Scientist: Which surface does the binder cover on this target, a Pseudomonadota protein containing a pilus formation N-terminal domain?

The target sequence: MLLPAAAQAQGTPRNFPESALRGKLVVTLPPHVTLNGKPDRLSPGARIHDTANLLVLSGGLVNQELVVNYVRDGHGLIHEVWILTPQEAALKRPVKPT

The starting antibody Fv: VH: EVQLQESGPSLVKPSQTLSLTCSVTGDSITDGLWNWIRKFPGNKLEYMGYITSEDITDYNPSLESRISITRDTSKNQYYLQLNSVTTEDTATYFCARLDWRGTKIYWGQGTTLTVSS VL: QAVVTQESALTTSPGETVTLTCRSSTGAVTTSHLVNWVQEKPDHLFTGLIGGTSIRLPGVPARFSGSLIGDKAALTITGAQTEDEAIYFCALIYLNLWVFGGGTKLTVL

This is the structural model for those sequences.
Amino acid sequence: MLLPAAAQAQGTPRNFPESALRGKLVVTLPPHVTLNGKPDRLSPGARIHDTANLLVLSGGLVNQELVVNYVRDGHGLIHEVWILTPQEAALKRPVKPT
Amino acid sequence: EVQLQESGPSLVKPSQTLSLTCSVTGDSITDGLWNWIRKFPGNKLEYMGYITSEDITDYNPSLESRISITRDTSKNQYYLQLNSVTTEDTATYFCARLDWRGTKIYWGQGTTLTVSS
Amino acid sequence: QAVVTQESALTTSPGETVTLTCRSSTGAVTTSHLVNWVQEKPDHLFTGLIGGTSIRLPGVPARFSGSLIGDKAALTITGAQTEDEAIYFCALIYLNLWVFGGGTKLTVL
């Protein structure tokens, strides 16, 4: 049955890295963003996943307030971003590093 | 089992601020996703927004300039504030909880608010 | 802004199969829209039926199924019962925001 696999990918929370943090992201002028209201920056090659887990361009997201899970690279830039479904946002996730 | 109960005024004048409270029993608002949804006359539903257990909010863009969702974990309550209301904000307002699996939505009973001069 | 459109009313009879549809103004409805179907009974009794386009939620009778048919999402009730008389809403995700359809009033005579 084709729908259970697609529905699992679409209808259940994705698995996120344990290190991923929760935040509110606004793309201002790529690669510049705000994270939780503070200036921040996407890494070169940063990947942004929509709610269907498809890659989207940061230029298409300008001035949209997005609830995300994200991971930084070794230089402290935002490197991987997942725009969350409400179901995923219901899962508890740290806003600040431990 | 989790239960949600809306409370607040039934009548508000245009240009005023609507304020509603959702009182939650049977579970803590420190987990989960806490939503406001409204139903207009004529059965149209509008998803207004949510607050997370981390105090992160997300709002319907059509309401973004006027809406605020907050919570008080010590009272196990969360709140809706909608500024500058018009008669078009007349609706039944529901608080709702989504569990982490997204498999069941717990709805309040709804409270009807009329905006009238 | 995206508009989600449903039939305003449908009538069926006990034992019949009925299909409710849900259409997006932005184009074809896909699995990426994470379609949800919700039933409303008096007095504002909302019950989730289908999530993620086709996943029946726990406790929902097997006669309810969700699918995509052509460019639309569909809720099919196979062997409708009198207690299925209700208003049915679909909701689609655009980015991370749910948009509800106008609801279908199902009458079971």
């Amino acid at each position: 049955m084709l729908l259970p696999a697609a529905a699992q990918a679409q209808g259940t929370p994705r698995n996120f890295p344990e290190s991923a943090l929760r935040g509110k992201l606004v793309v201002t002028l790529p690669p510049h963003v705000t994270l939780n209201g503070k200036p921040d920056r996407l890494s070169p090659g940063a990947r942004i996943h929509d709610t269907a887990n498809l890659l989207v361009l940061s230029g298409g997201l300008v001035n949209q307030e997005l609830v995300v899970n994200y991971v930084r690279d070794g230089h402290g830039l935002i490197h991987e971003v997942w725009i969350l479904t409400p179901q995923e946002a219901a899962l508890k996730r740290p806003v600040k590093p431990t | 089992e989790v239960q949600l109960q809306e409370s607040g005024p039934s009548l508000v004048k245009p240009s005023q601020t609507l304020s509603l409270t959702c009182s939650v029993t049977g579970d803590s608002i420190t987990d989960g996703l806490w939503n406001w949804i409204r139903k207009f006359p004529g059965n149209k539903l509008e998803y207004m927004g949510y607050i997370t257990s981390e105090d992160i909010t997300d709002y319907n863009p059509s309401l973004e300039s006027r809406i605020s969702i907050t919570r008080d974990t010590s009272k196990n309550q969360y709140y809706l504030q909608l500024n500058s209301v018009t008669t078009e904000d007349t609706a039944t307002y529901f608080c709702a909880r989504l569990d982490w699996r997204g498999t069941k939505i717990y709805w309040g009973q709804g409270t009807t608010l009329t905006v009238s001069s | 802004q995206a508009v989600v459109t449903q039939e305003s009313a449908l009538t069926t009879s006990p034992g019949e199969t009925v299909t409710l549809t849900c259409r997006s103004s932005t184009g074809a409805v896909t699995t990426s829209h994470l379609v949800n179907w919700v039933q409303e009974k008096p007095d504002h009794l909302f019950t989730g039926l289908i999530g993620g386009t086709s996943i029946r939620l726990p406790g929902v009778p097997a006669r309810f199924s969700g699918s995509l048919i052509g460019d639309k999402a569909a809720l099919t009730i196979t062997g409708a019962q009198t207690e299925d008389e209700a208003i049915y809403f679909c909701a689609l995700i655009y980015l991370n925001l749910w948009v509800f359809g106008g609801g279908t009033k199902l009458t079971v005579l």

Colleague: It covers a short helix, P86 to A90, and neighbouring strands and loops, including R22 to K24, V67 and K92. Binder residues are marked HC or LC for heavy or light chain, and unmarked ones are the target's. Numbering is sequential along each chain. Every structure and outcome here is computed, and no binding is measured. Each round is compared with the parent sequence, the best design so far.

Scientist: Say we engineer HC L to Y at position 33. Gain, loss or no real change?

Colleague: A large predicted loss. HC L33 rests against P86, A89 and A90, and with tyrosine no reliable binding arrangement emerges. A long, polar-tipped ring probably cannot fit so close to the helix.

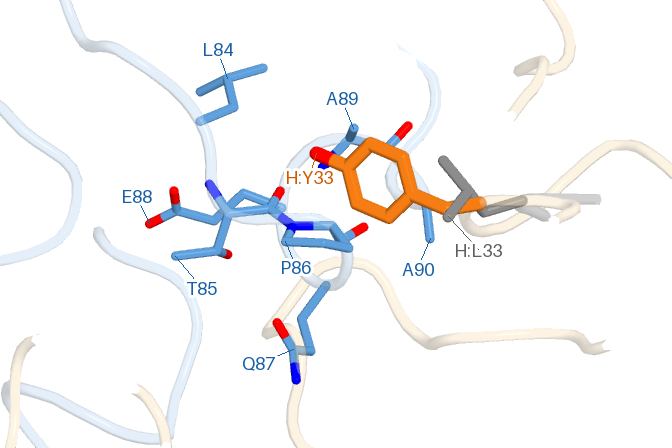
HC L to Y at position 33 near P86, A89 and A90, overlaid on the parent pose, with the old side chain gray, the new orange and target residues blue. These views use one predicted model apiece and draw its polar contacts as dashes; the text counts only contacts that most of the models share.

Scientist: Weaker or stronger with HC Y to H at position 50, T to L at 52 and I to Y at 56?

Colleague: Much weaker, as modelled. HC Y50 lies against V67 and A89, and HC I56 against R22, G23 and V67. The variant's placement is uncertain, and the three effects cannot be separated here.

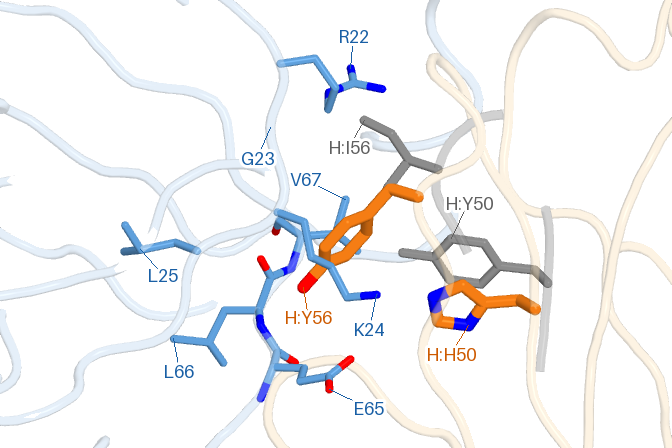
HC Y to H at position 50 and I to Y at 56, overlaid on the parent pose near R22, G23 and V67.

Scientist: Is the target bound less tightly after LC S to I at position 32 and I to Y at 55?

Colleague: Yes, far less tightly in the prediction. LC S32 meets A52, while LC I55 grazes A7 and G11. Both grow and no dependable pose remains, possibly through crowding.

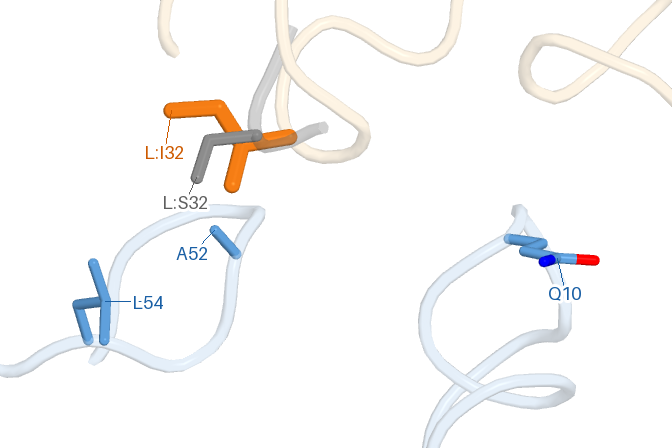
LC S to I at position 32, with Q10, A52 and L54.

Scientist: What does LC N to I at position 96 do to affinity?

Colleague: It sharply reduces predicted affinity. LC N96 touches I83, so a hydrophobic partner looks attractive, yet the complex becomes uncertain. Isoleucine's branching may suit this loop poorly.

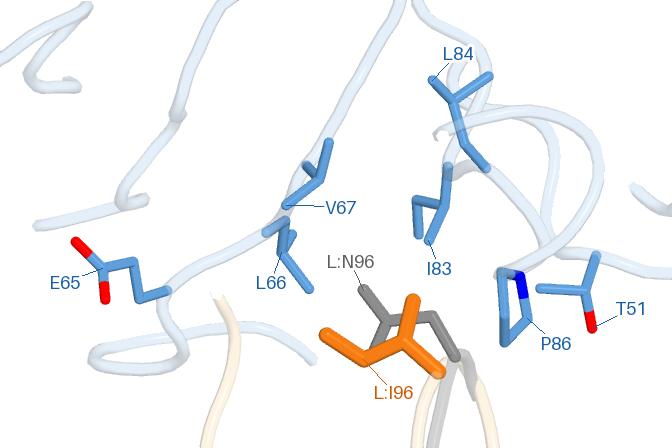
LC N to I at position 96, with V67, I83 and L84.

Scientist: How is the favourability of binding affected by HC E to D at position 54, I to F at 56 and L to I at 98?

Colleague: It is predicted to go down. HC E54 forms a salt bridge with R22 and a hydrogen bond to the R93 backbone. Aspartate, one carbon shorter, makes neither. HC F56 keeps its neighbours and adds K24, but HC I98 loses P86 and Q87, so there are several suspects.

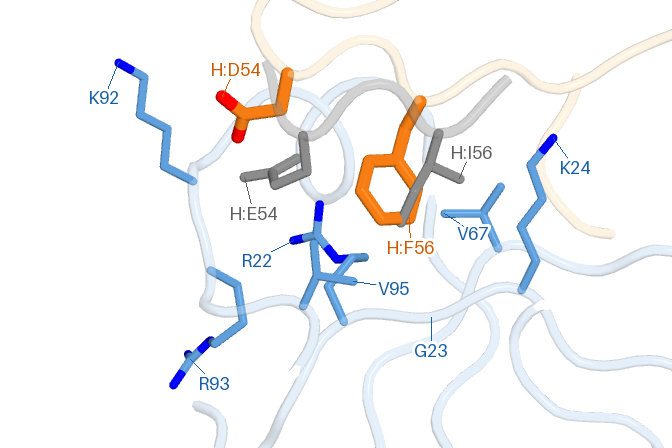
HC E to D at position 54 and I to F at 56, with R22, K24 and R93.

Scientist: What's the verdict on HC I to Y at position 56 alone?

Colleague: Very unfavourable, with much weaker computed binding. The fit against R22, G23 and V67 gives way to no credible pose. Phenylalanine holds those contacts, albeit alongside other replacements, so the hydroxyl may be the difficulty.

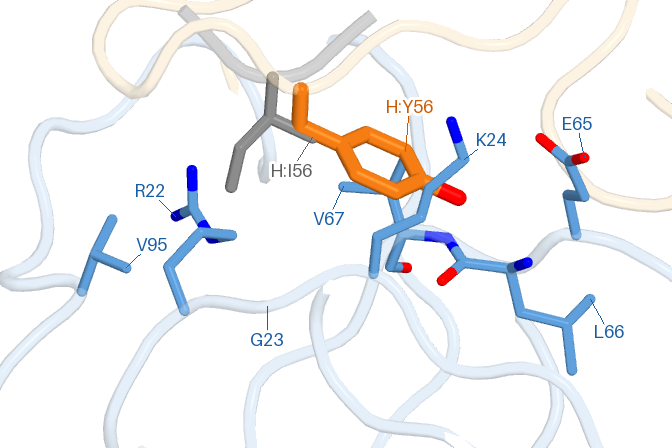
HC I to Y at position 56, overlaid on the parent pose near R22, G23 and V67.

Scientist: Suppose we introduce LC L to F at position 34 and N to G at 96. Gain, loss or neither?

Colleague: No real predicted change, so the parent sequence stays. LC F34 keeps T85 and trades Q10 for G11, while LC G96 only brushes I83. In this pairing, position 96 copes without a side chain, consistent with isoleucine being an awkward shape.

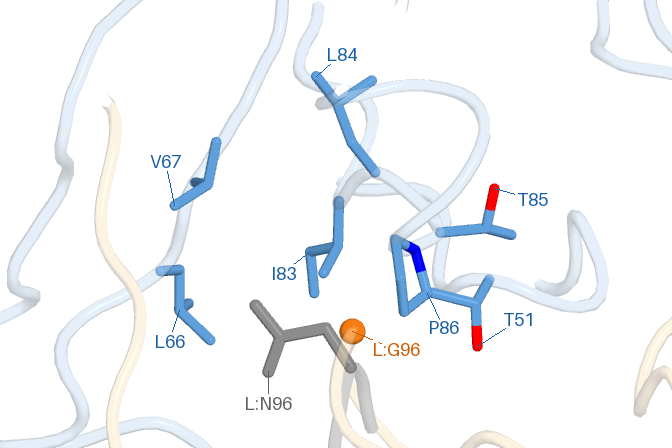
LC N to G at position 96, with I83, L84 and P86.

Scientist: Weaker or stronger with HC D to G at position 31, HC L to F at 33 and LC S to N at 54?

Colleague: Weaker, by prediction. The binder sits differently, with HC F33 against L57 and G59 instead of the helix. The other two positions have little or no contact. This again suggests that a ring at HC 33 fits badly, though it is not isolated.

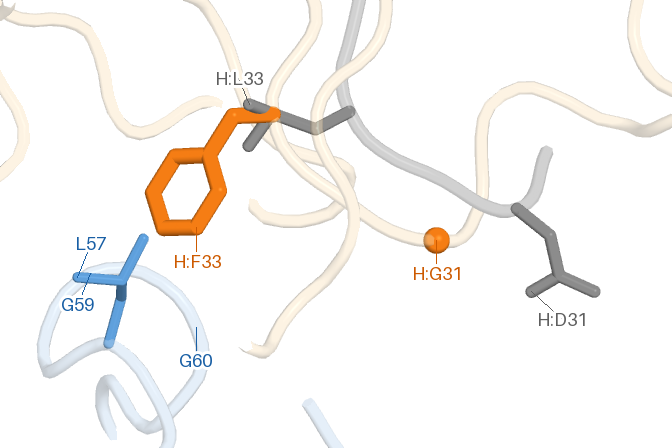
HC L to F at position 33 and D to G at 31, with the old binder overlaid on the new pose near L57 and G59.

Scientist: Is binding looser after LC S to R at position 32, L to Y at 34 and I to S at 93?

Colleague: Yes, it is modelled as looser. LC R32 still meets A52, and LC Y34 adds a hydrogen bond to the T12 backbone. But LC S93 largely gives up isoleucine's contact with P86, and uncovering that nonpolar ring may outweigh the addition.

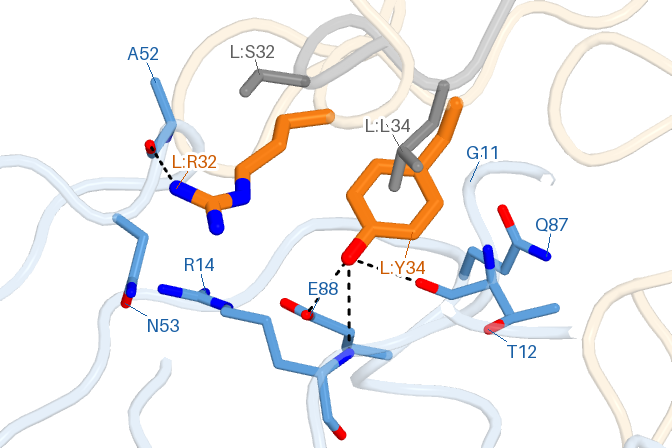
LC L to Y at position 34 and S to R at 32, with the old binder overlaid on the new pose near T12 and A52.

Scientist: What happens to affinity with HC W to K at position 100, LC I to N at 55 and LC I to L at 93?

Colleague: Predicted affinity falls steeply. HC W100 covers L91 and LC I93 meets P86, but the variant has no trustworthy pose. Exchanging a broad aromatic surface for a charge could contribute.

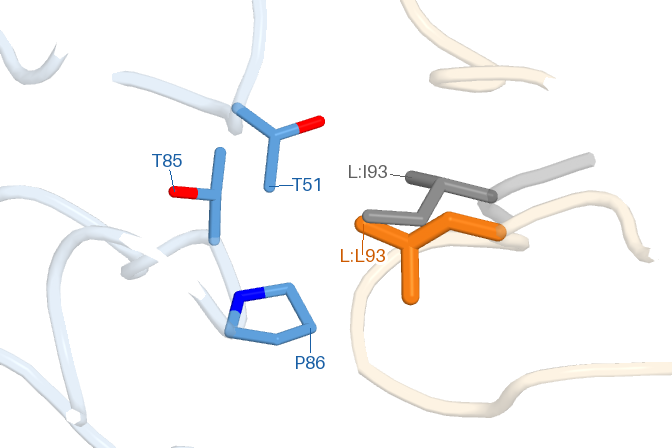
LC I to L at position 93, with T51, T85 and P86.

Scientist: How does favourability respond to HC T to N at position 52 and D to G at 99?

Colleague: It goes far down in the model, leaving the placement unresolved. The original residues only skim A89 and A90, so the contacts do not explain this.

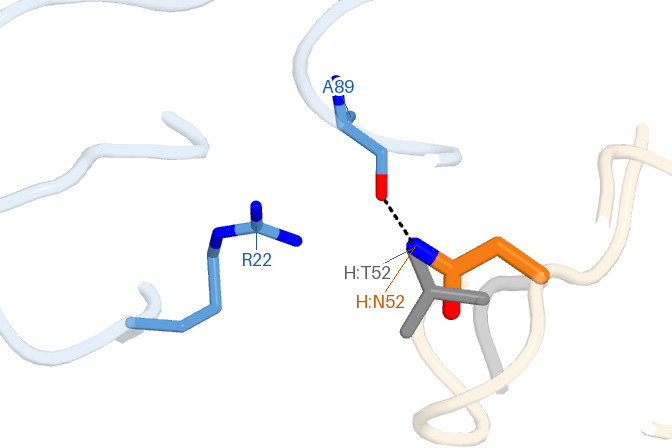
HC T to N at position 52, with R22 and A89.

Scientist: What's the verdict on HC S to P at position 53?

Colleague: Favourable, with stronger predicted binding, and it enters the parent sequence. Serine scarcely reaches K92, whereas proline nestles against both A90 and K92. Its ring supplies nonpolar surface and may steady the loop, apparently outweighing a lost hydrogen bond from the HC T30 backbone to K92.

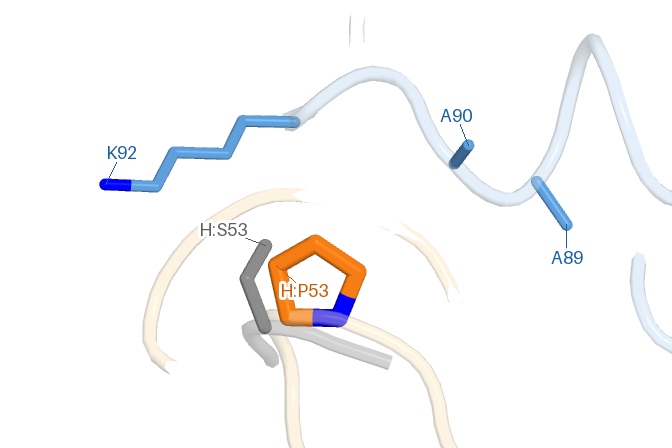
HC S to P at position 53, with A89, A90 and K92.

Scientist: Say we add HC D to I at position 58 and R to K at 101. Gain, loss or no change?

Colleague: A large predicted gain, and both carry forward. HC I58 reaches L66 as well as V67, and LC N96 gains contact with both, plus a hydrogen bond to the V67 backbone. HC K101 has no lasting contact. Removing a charge from a hydrophobic patch is the likelier explanation, though the replacements come together.

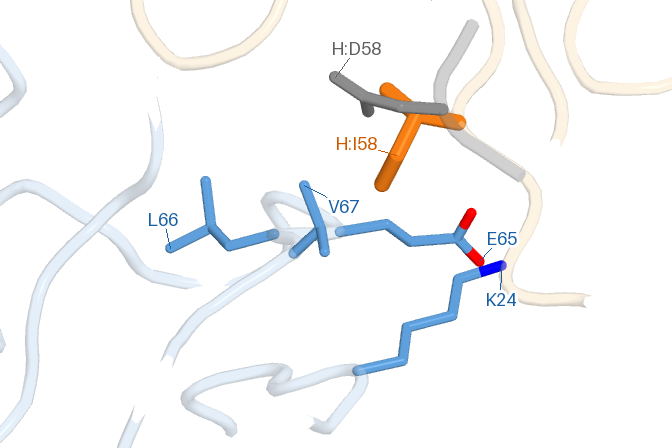
HC D to I at position 58, with E65, L66 and V67.

Scientist: Weaker or stronger with HC P to S at position 53 and LC L to N at 95?

Colleague: Far weaker, as computed. Restoring serine forfeits the A90 contact, undoing an established gain. LC N95 keeps L66 and hydrogen bonds to Q64, but offers less nonpolar surface than leucine. Its share is unclear.

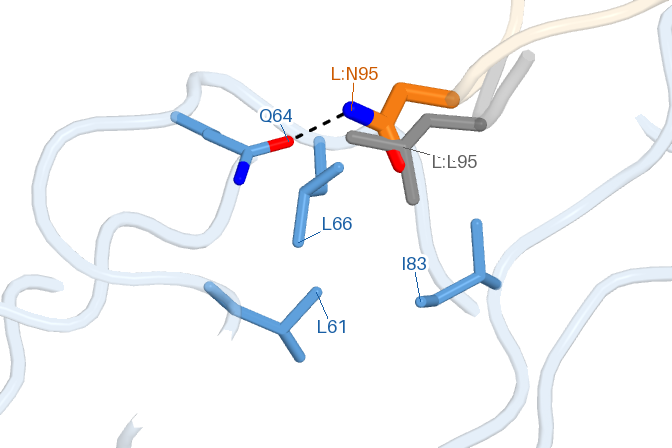
LC L to N at position 95, with Q64, L66 and I83.

Scientist: Is the target held less tightly after HC T to G at position 52, LC T to R at 31 and LC L to F at 34?

Colleague: Yes, less tightly in the model. LC F34 shifts from T85 to P86, and the other two have no stable contact. HC E54 loses its R22 salt bridge and R93 hydrogen bond, a plausible indirect cost.

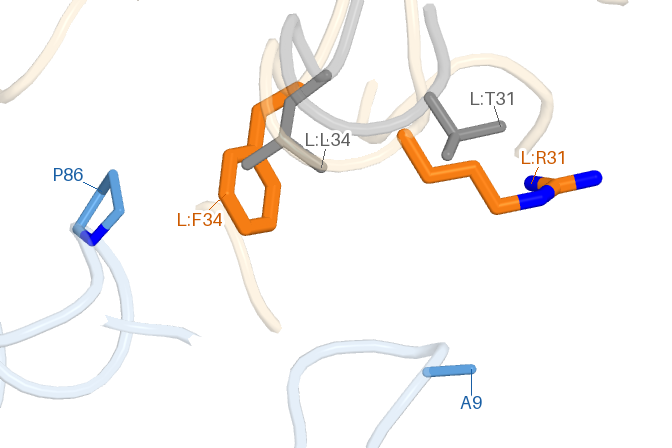
LC L to F at position 34 and T to R at 31, with the old binder overlaid on the new pose near A9 and P86.

Scientist: What do HC T to E at position 30, HC G to S at 102 and LC N to I at 96 do to affinity?

Colleague: They greatly reduce predicted affinity. In this parent sequence, LC N96 hydrogen bonds to the backbones of V67 and L84. Isoleucine cannot replace the amide and retains only L66. The HC replacements hardly meet the target, so suspicion falls on isoleucine, given its earlier solo result.

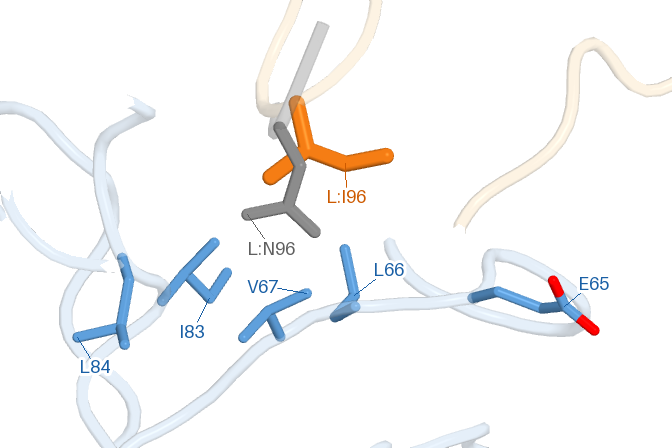
LC N to I at position 96, with L66, V67 and L84.

Scientist: How is favourability affected by HC I to W at position 58 and LC T to L at 53?

Colleague: The prediction has it going down. HC W58 keeps V67 but loses L66, and LC N96 stops packing against both. LC L53 merely grazes Q10. Tryptophan may be too bulky for this shared patch.

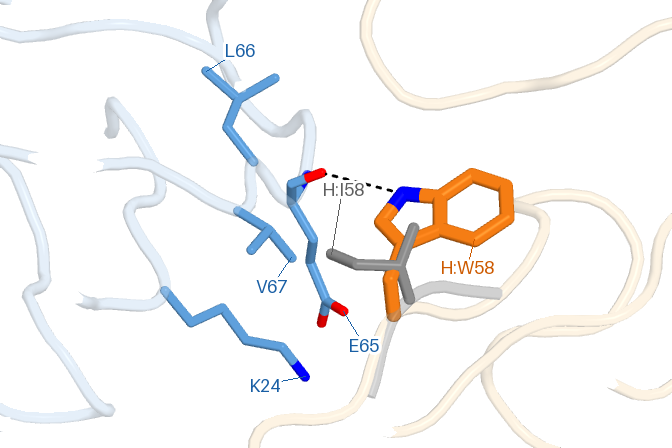
HC I to W at position 58, with K24, L66 and V67.

Scientist: What's the verdict on HC Y to I at position 50, LC T to V at 53 and LC I to F at 93?

Colleague: Favourable, with stronger modelled binding, and all three are kept. LC F93 holds P86 and extends to T51. HC I50 gives up V67 and, like LC V53, makes no consistent contact. HC I58 trades L66 for K24 and E65. The broader ring at LC 93 plausibly helps, but no replacement earns sole credit.

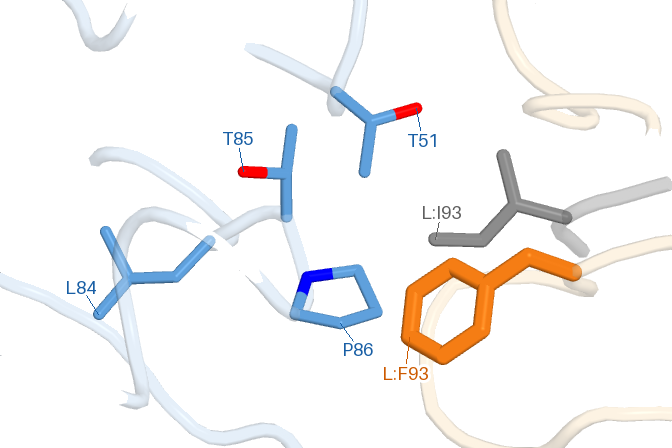
LC I to F at position 93, with T51, T85 and P86.

Scientist: Which design is best overall?

Colleague: This latest one, predicted to bind far better than the start, with a confidently modelled interface. It carries the replacements HC I50, P53, I58 and K101, and LC V53 and F93.

Its sequence: VH: EVQLQESGPSLVKPSQTLSLTCSVTGDSITDGLWNWIRKFPGNKLEYMGIITPEDITIYNPSLESRISITRDTSKNQYYLQLNSVTTEDTATYFCARLDWKGTKIYWGQGTTLTVSS VL: QAVVTQESALTTSPGETVTLTCRSSTGAVTTSHLVNWVQEKPDHLFTGLIGGVSIRLPGVPARFSGSLIGDKAALTITGAQTEDEAIYFCALFYLNLWVFGGGTKLTVL

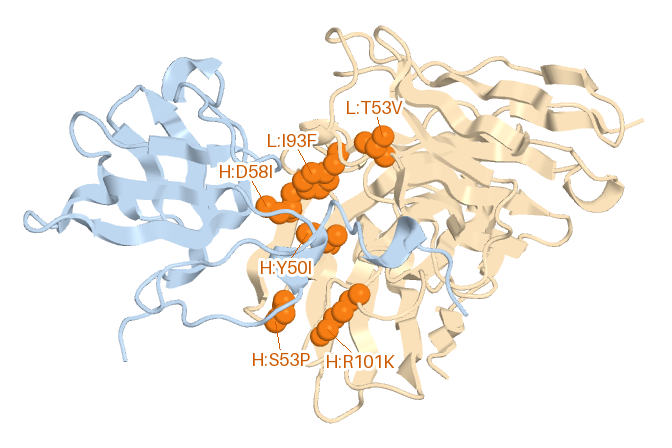
The final complex, with the target pale blue, the binder pale orange and side chains that differ from the start as orange spheres.

Scientist: What does this target want from a binder?

Colleague: The predictions favour close nonpolar cover around the helix: leucine at HC 33, proline at HC 53, and LC F93 and W98 against P86. By the strands, they favour isoleucines at HC 56 and 58, a glutamate at HC 54 long enough to reach R22, and an asparagine at LC 96, whose backbone partner in the final design is E65. They argue against aromatic rings at HC 33, tyrosine at HC 56 and isoleucine at LC 96. Less certainly, they also discourage aspartate at HC 54 and either aspartate or tryptophan at HC 58.